The target was a bacterial anti-sigma factor antagonist, possibly a single domain of it: MSFTLDRAEDVLTVAVDGQLIVTNRQEFKQAILDAADQGVRIVIVDFTHTGYIDSSGLGALVSLSRRLRDVNGDLRLVGLNDDLRTLFELTRLDALFPLFASRADALASR

The starting design was a 79-residue minibinder: PTAEERIQRDVRYAREILKGLTLREVLGHIQTFPDFIAVAENMPDAGDPEGKEHIELLKRTRAAQIERAEEMKRLGIFN

The site was mostly helical. One stretch of the target ran from S55 past L58 and V62 to R66 and R69. The other, from D83 to L96, set L87, L90 and T91 among the charged E89, R92 and D94. All effects described here came from comparing predicted interfaces, so structures and outcomes alike were computed, not measured. Each round was judged against the reference, the best design up to that point.

## Round 1: positions 18 and 54

The binder took L to R at position 18, in helix 1, and H to R at position 54, in helix 3. L18 had rested against target L90, and H54 had hydrogen-bonded to the backbone of target T91. Predicted binding was much weaker, and both substitutions were dropped. The binder could no longer be placed reliably. Long, charged side chains probably suited one or both positions poorly.

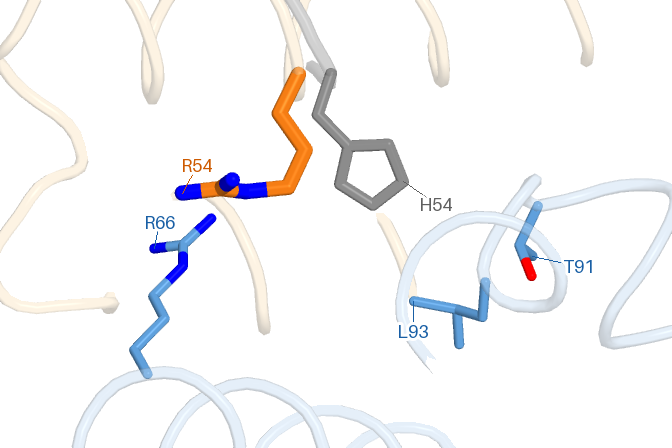
H to R at position 54, overlaid on the earlier pose, with the old side chain gray, the new one orange, and target R66, T91 and L93 blue. These views use one predicted model apiece and draw its polar contacts as dashes; the text goes by what most predictions agree on, which may be fewer bonds.

## Round 2: position 65

Q to F at position 65 replaced a helix 3 residue that only grazed target L90. The variant was predicted to bind far more weakly and was discarded. With no dependable placement, the cause stayed uncertain, though a rigid ring may have needed more room than the flexible glutamine.

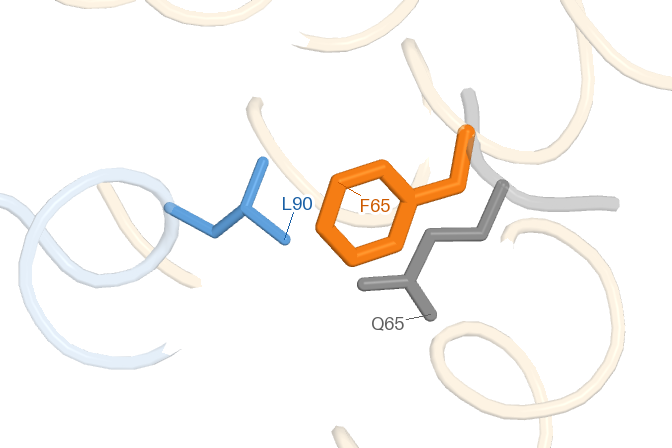
Q to F at position 65, beside target L90.

## Round 3: position 27

In helix 2, L to Y at position 27 changed a residue with no lasting target contact. Predicted binding became stronger, and this design became the reference. Y27 also stayed clear of the target, so contacts did not explain the gain; an effect on the binder's own fold was possible.

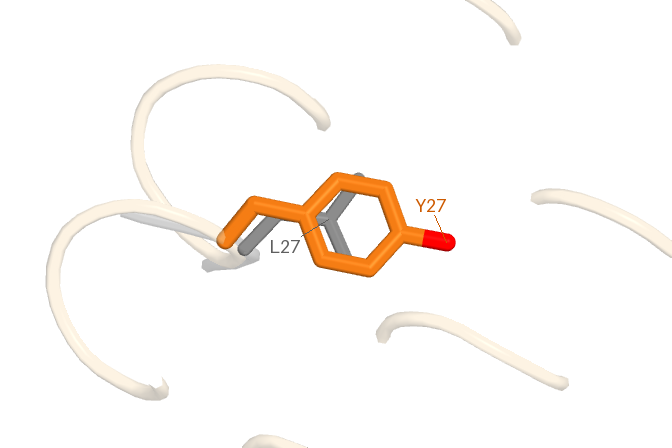
L to Y at position 27, with no target residue near enough to draw.

## Round 4: position 35

D to N at position 35 altered a helix 2 residue that brushed target S55. The result was much weaker predicted binding, so D35 stayed. N35 brushed S55 just as lightly, leaving the loss unexplained by contacts. Since asparagine is close to aspartate in size, the missing negative charge was a plausible cause.

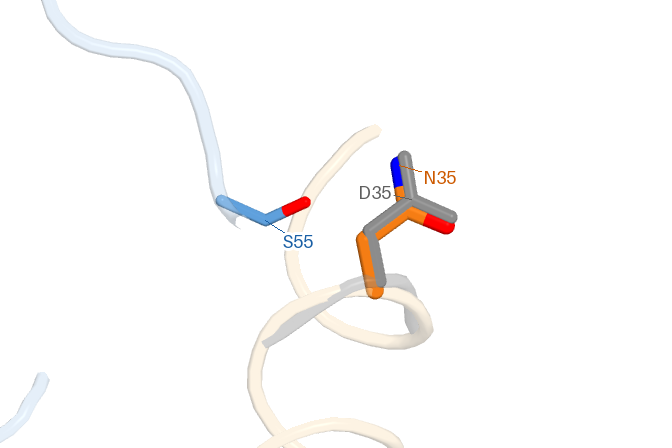
D to N at position 35, near target S55.

## Round 5: position 35

The same aspartate, at the edge of target S55, was changed from D to A at position 35. Predicted binding was far weaker, and the reference stood. Alanine kept the faint contact. Both a polar and a nonpolar replacement had now fared badly, suggesting that the carboxylate mattered, perhaps through longer-range electrostatics or within the binder.

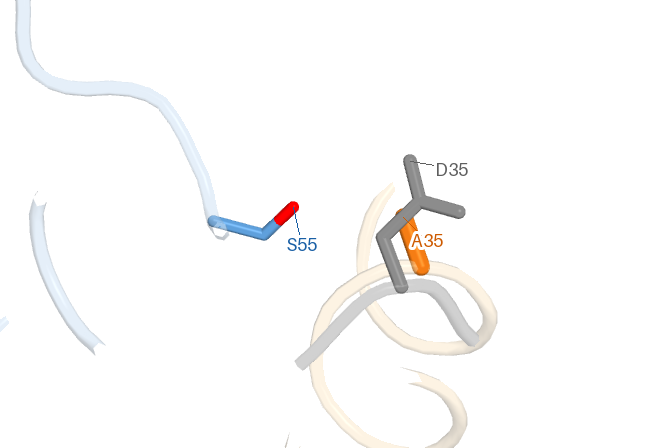
D to A at position 35, near target S55.

## Round 6: position 18

L to D at position 18 replaced a helix 1 leucine that, in this reference, lightly touched target L90. Binding was predicted to be much weaker, and the substitution was rejected. No trustworthy arrangement of the complex emerged. A charge is costly to bury among nonpolar groups, which may also have contributed in round 1.

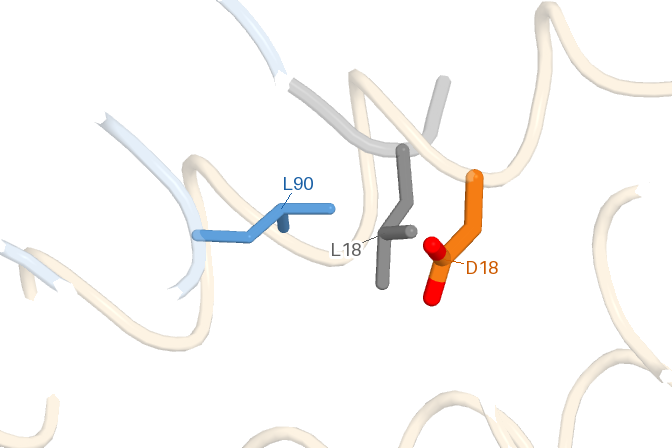
L to D at position 18, beside target L90.

## Round 7: positions 13 and 75

This round paired Y to R at position 13, in helix 1, with L to A at position 75, in helix 3. Y13 had skimmed target E89, R92 and D94, while L75 had no regular target contact. The pair gave stronger predicted binding, and both joined Y27 in the reference.

R13 formed a salt bridge with target D94, hydrogen-bonded to the backbone of E89, and lay against R92 despite their like charges. A75 remained off the interface. The new polar contacts were the likeliest explanation, but neither substitution was tested alone.

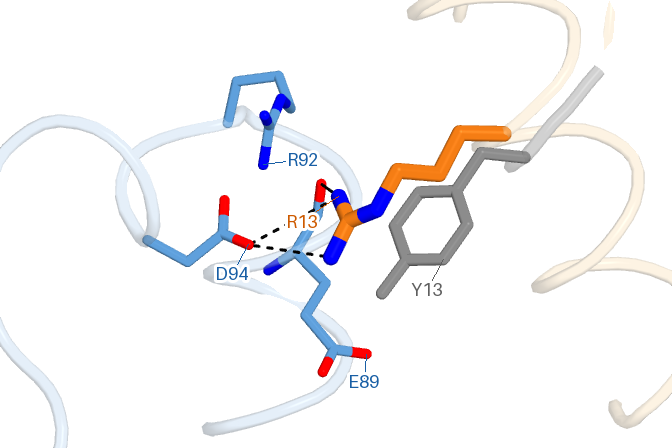
Y to R at position 13, with target E89, R92 and D94.

## Round 8: position 29

H to N at position 29 removed a helix 2 ring that lay against target L87 and L90. Predicted binding weakened, and H29 was retained. N29 kept only a glancing contact with L90, probably because it was too small and polar to cover the two leucines.

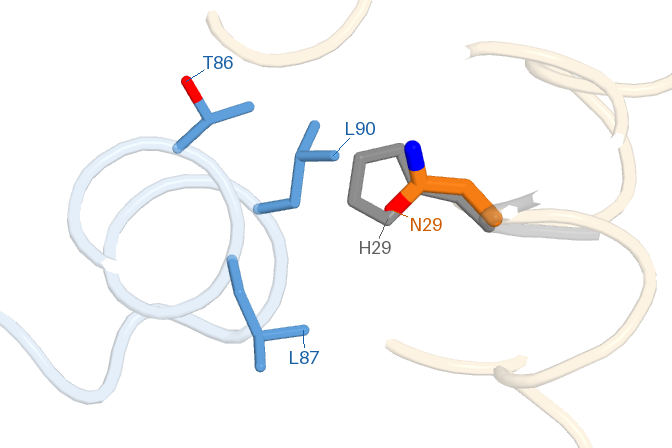
H to N at position 29, with target T86, L87 and L90.

## Round 9: position 18

L to F at position 18 put a ring where the helix 1 leucine had sat against target L90. Much weaker predicted binding ruled it out. The binder shifted, F18 made no consistent target contact, and binder L21 lost its contact with target T86. Being nonpolar was apparently not enough here; leucine's size and shape seemed to matter too.

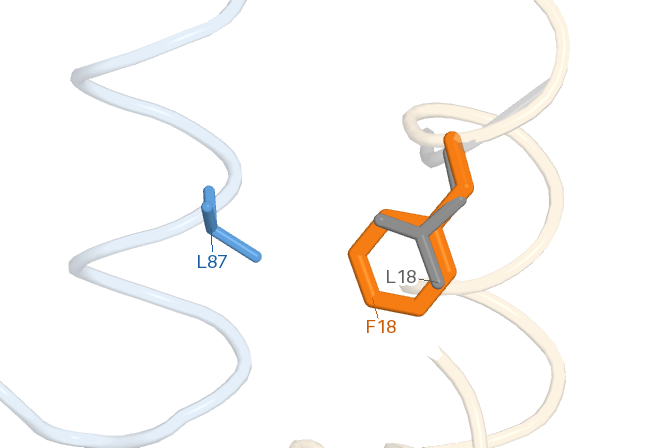
L to F at position 18, with the earlier binder overlaid on the new pose and target L87 shown.

## Round 10: position 58

In helix 3, L to D at position 58 replaced a side chain nestled against target T91. The design was predicted to bind much more weakly and was set aside. D58 hardly reached T91. The shorter, charged group likely gave up nonpolar contact while being costly to withdraw from water.

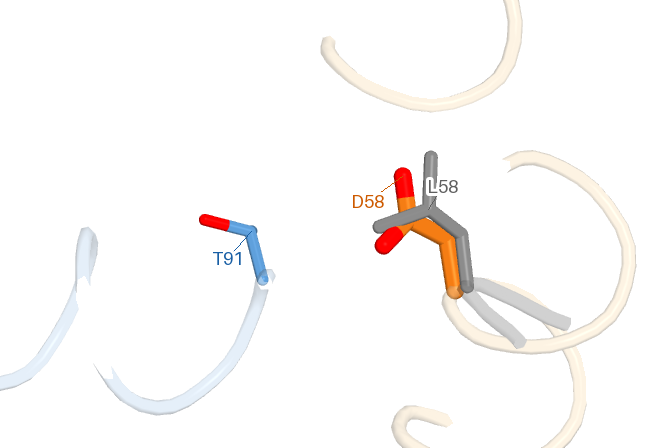
L to D at position 58, beside target T91.

## Round 11: position 33

F to A at position 33 removed a helix 2 ring that covered target L90 and T91. Predicted binding turned far weaker, so F33 was kept. A33 had no persistent target contact, and a new salt bridge between binder R13 and target E89 did not compensate. The ring appeared to be a central piece of the nonpolar interface.

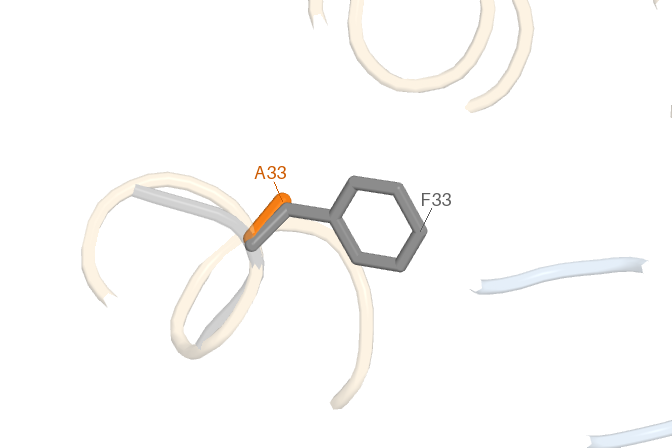
F to A at position 33, with the earlier binder overlaid on the new pose and no target residue near enough to draw.

## Round 12: positions 17 and 29

I to K at position 17, in helix 1, came with H to Y at position 29, in helix 2. I17 had contacted target E89 and L90, and H29 target L87 and L90. Predicted binding was essentially unchanged, and neither was adopted.

K17 kept the old contacts, reached target T86 and formed a salt bridge with E89. Y29 lay against target T86, L87 and L90 and hydrogen-bonded to the backbones of D83 and L87. The added polar bonds may only have repaid the cost of shedding water, or the substitutions may have offset each other.

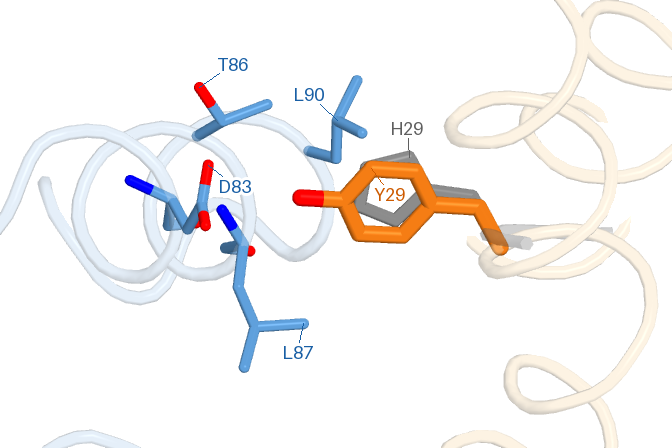
H to Y at position 29, with target D83, T86, L87 and L90.

## Round 13: positions 14 and 33

The substitutions were A to F at position 14, in helix 1, and F to N at position 33, in helix 2. A14 had just reached target L90, while F33 had covered L90 and T91. Predicted binding was much weaker, and both were abandoned. The complex had no reliable arrangement. Losing F33 could have been enough, judging by round 11, though crowding by F14 could not be excluded.

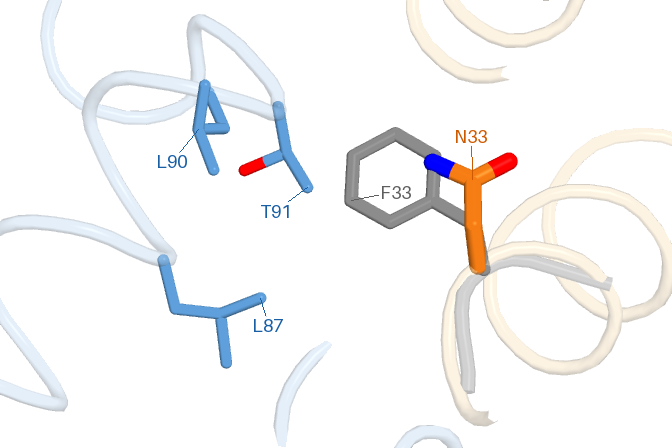
F to N at position 33, overlaid on the earlier pose, with target L87, L90 and T91.

## Round 14: positions 13 and 39

R to M at position 13, in helix 1, accompanied V to L at position 39, in helix 2. R13 had engaged target E89, R92 and D94, and V39 had rested on target S55. Weaker predicted binding left the reference in place.

M13 had no steady hold on the target, while L39 met target L58 and G59. Binder F36 gained target T91, but binder I17 lost target E89 and binder L18 lost target L90. Removing arginine's polar bonds may have loosened helix 1, although the two effects were not separated.

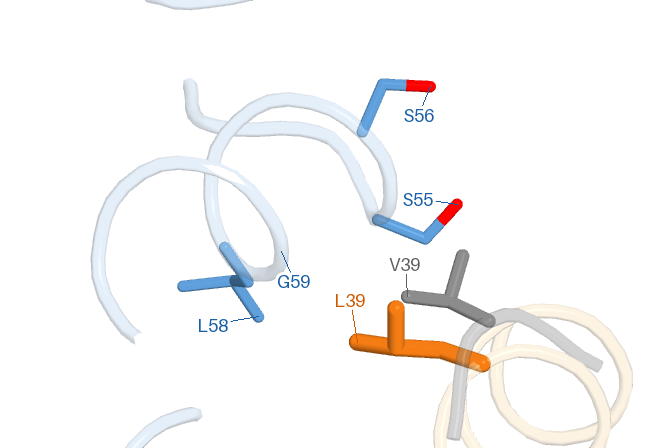
V to L at position 39, with target S55, S56, L58 and G59.

## Round 15: position 40

A to L at position 40 enlarged a helix 2 residue that had no sustained target contact. Binding was predicted to be stronger, and L40 entered the reference. It settled against target V62. Nearby, binder F36 exchanged its packing against target S55 and L87 for T91 and L93, and gained a backbone hydrogen bond to S55. Leucine probably filled unused nonpolar space, and the adjustment of F36 may have helped.

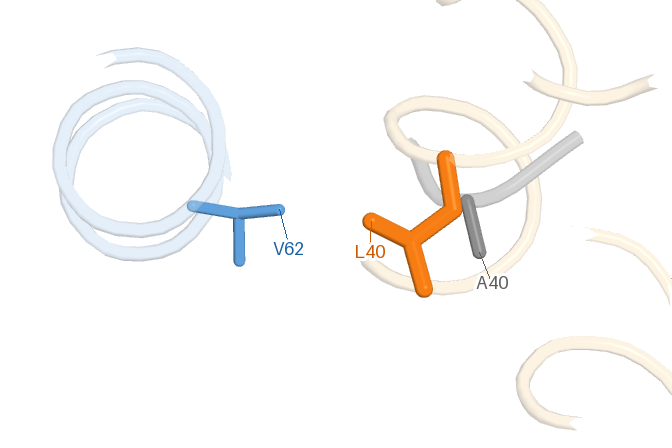
A to L at position 40, beside target V62.

## Round 16: position 54

H to I at position 54 replaced the helix 3 histidine that hydrogen-bonded to the backbone of target T91. Predicted binding came out weaker, and H54 remained. I54 only brushed target R66. Isoleucine's side chain cannot hydrogen-bond, which likely explained the loss. Arginine can, but its pairing in round 1 left its own effect unknown.

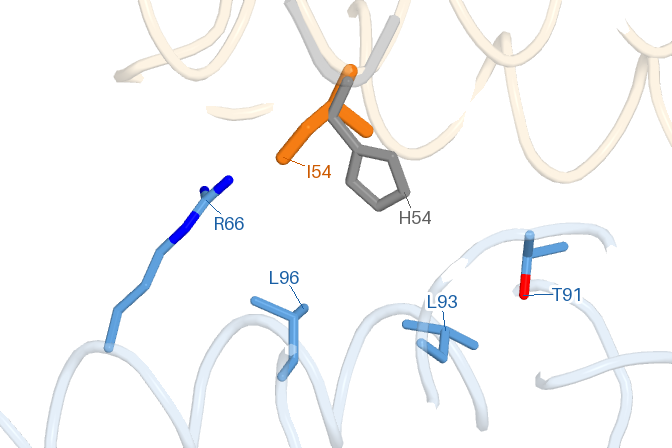
H to I at position 54, with target R66, T91, L93 and L96.

## The resulting design and the target's preferences

The best design came from round 15, carried Y27, R13, A75 and L40, and had much stronger predicted binding than the start: PTAEERIQRDVRRAREILKGLTLREVYGHIQTFPDFIAVLENMPDAGDPEGKEHIELLKRTRAAQIERAEEMKRAGIFN

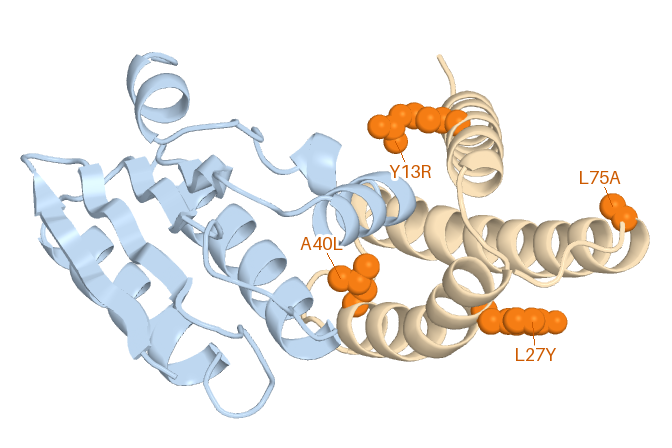
The whole final complex, with the target pale blue, the binder pale orange and side chains that differ from the start as orange spheres.

The predictions favored close, largely nonpolar cover over target L87, L90 and T91. On the binder, that meant phenylalanine at 33, leucines at 18 and 58, and a ring at 29, with leucine at 40 extending the cover to target V62. Around this core they favored H54, bonded to the target backbone, and probably R13, paired with target D94. D35 and Y27 were preferred for reasons the contacts did not show. Binder F36 and the salt bridges from binder D10, D45 and E50 to target R92, R66 and R69, respectively, belonged to the modelled interface, but those positions were never varied.

The predictions disfavored aspartate at binder positions 18 or 58, phenylalanine at 18 or 65, smaller side chains at 29 or 33, a neutral residue at 35, and loss of the hydrogen bond at 54.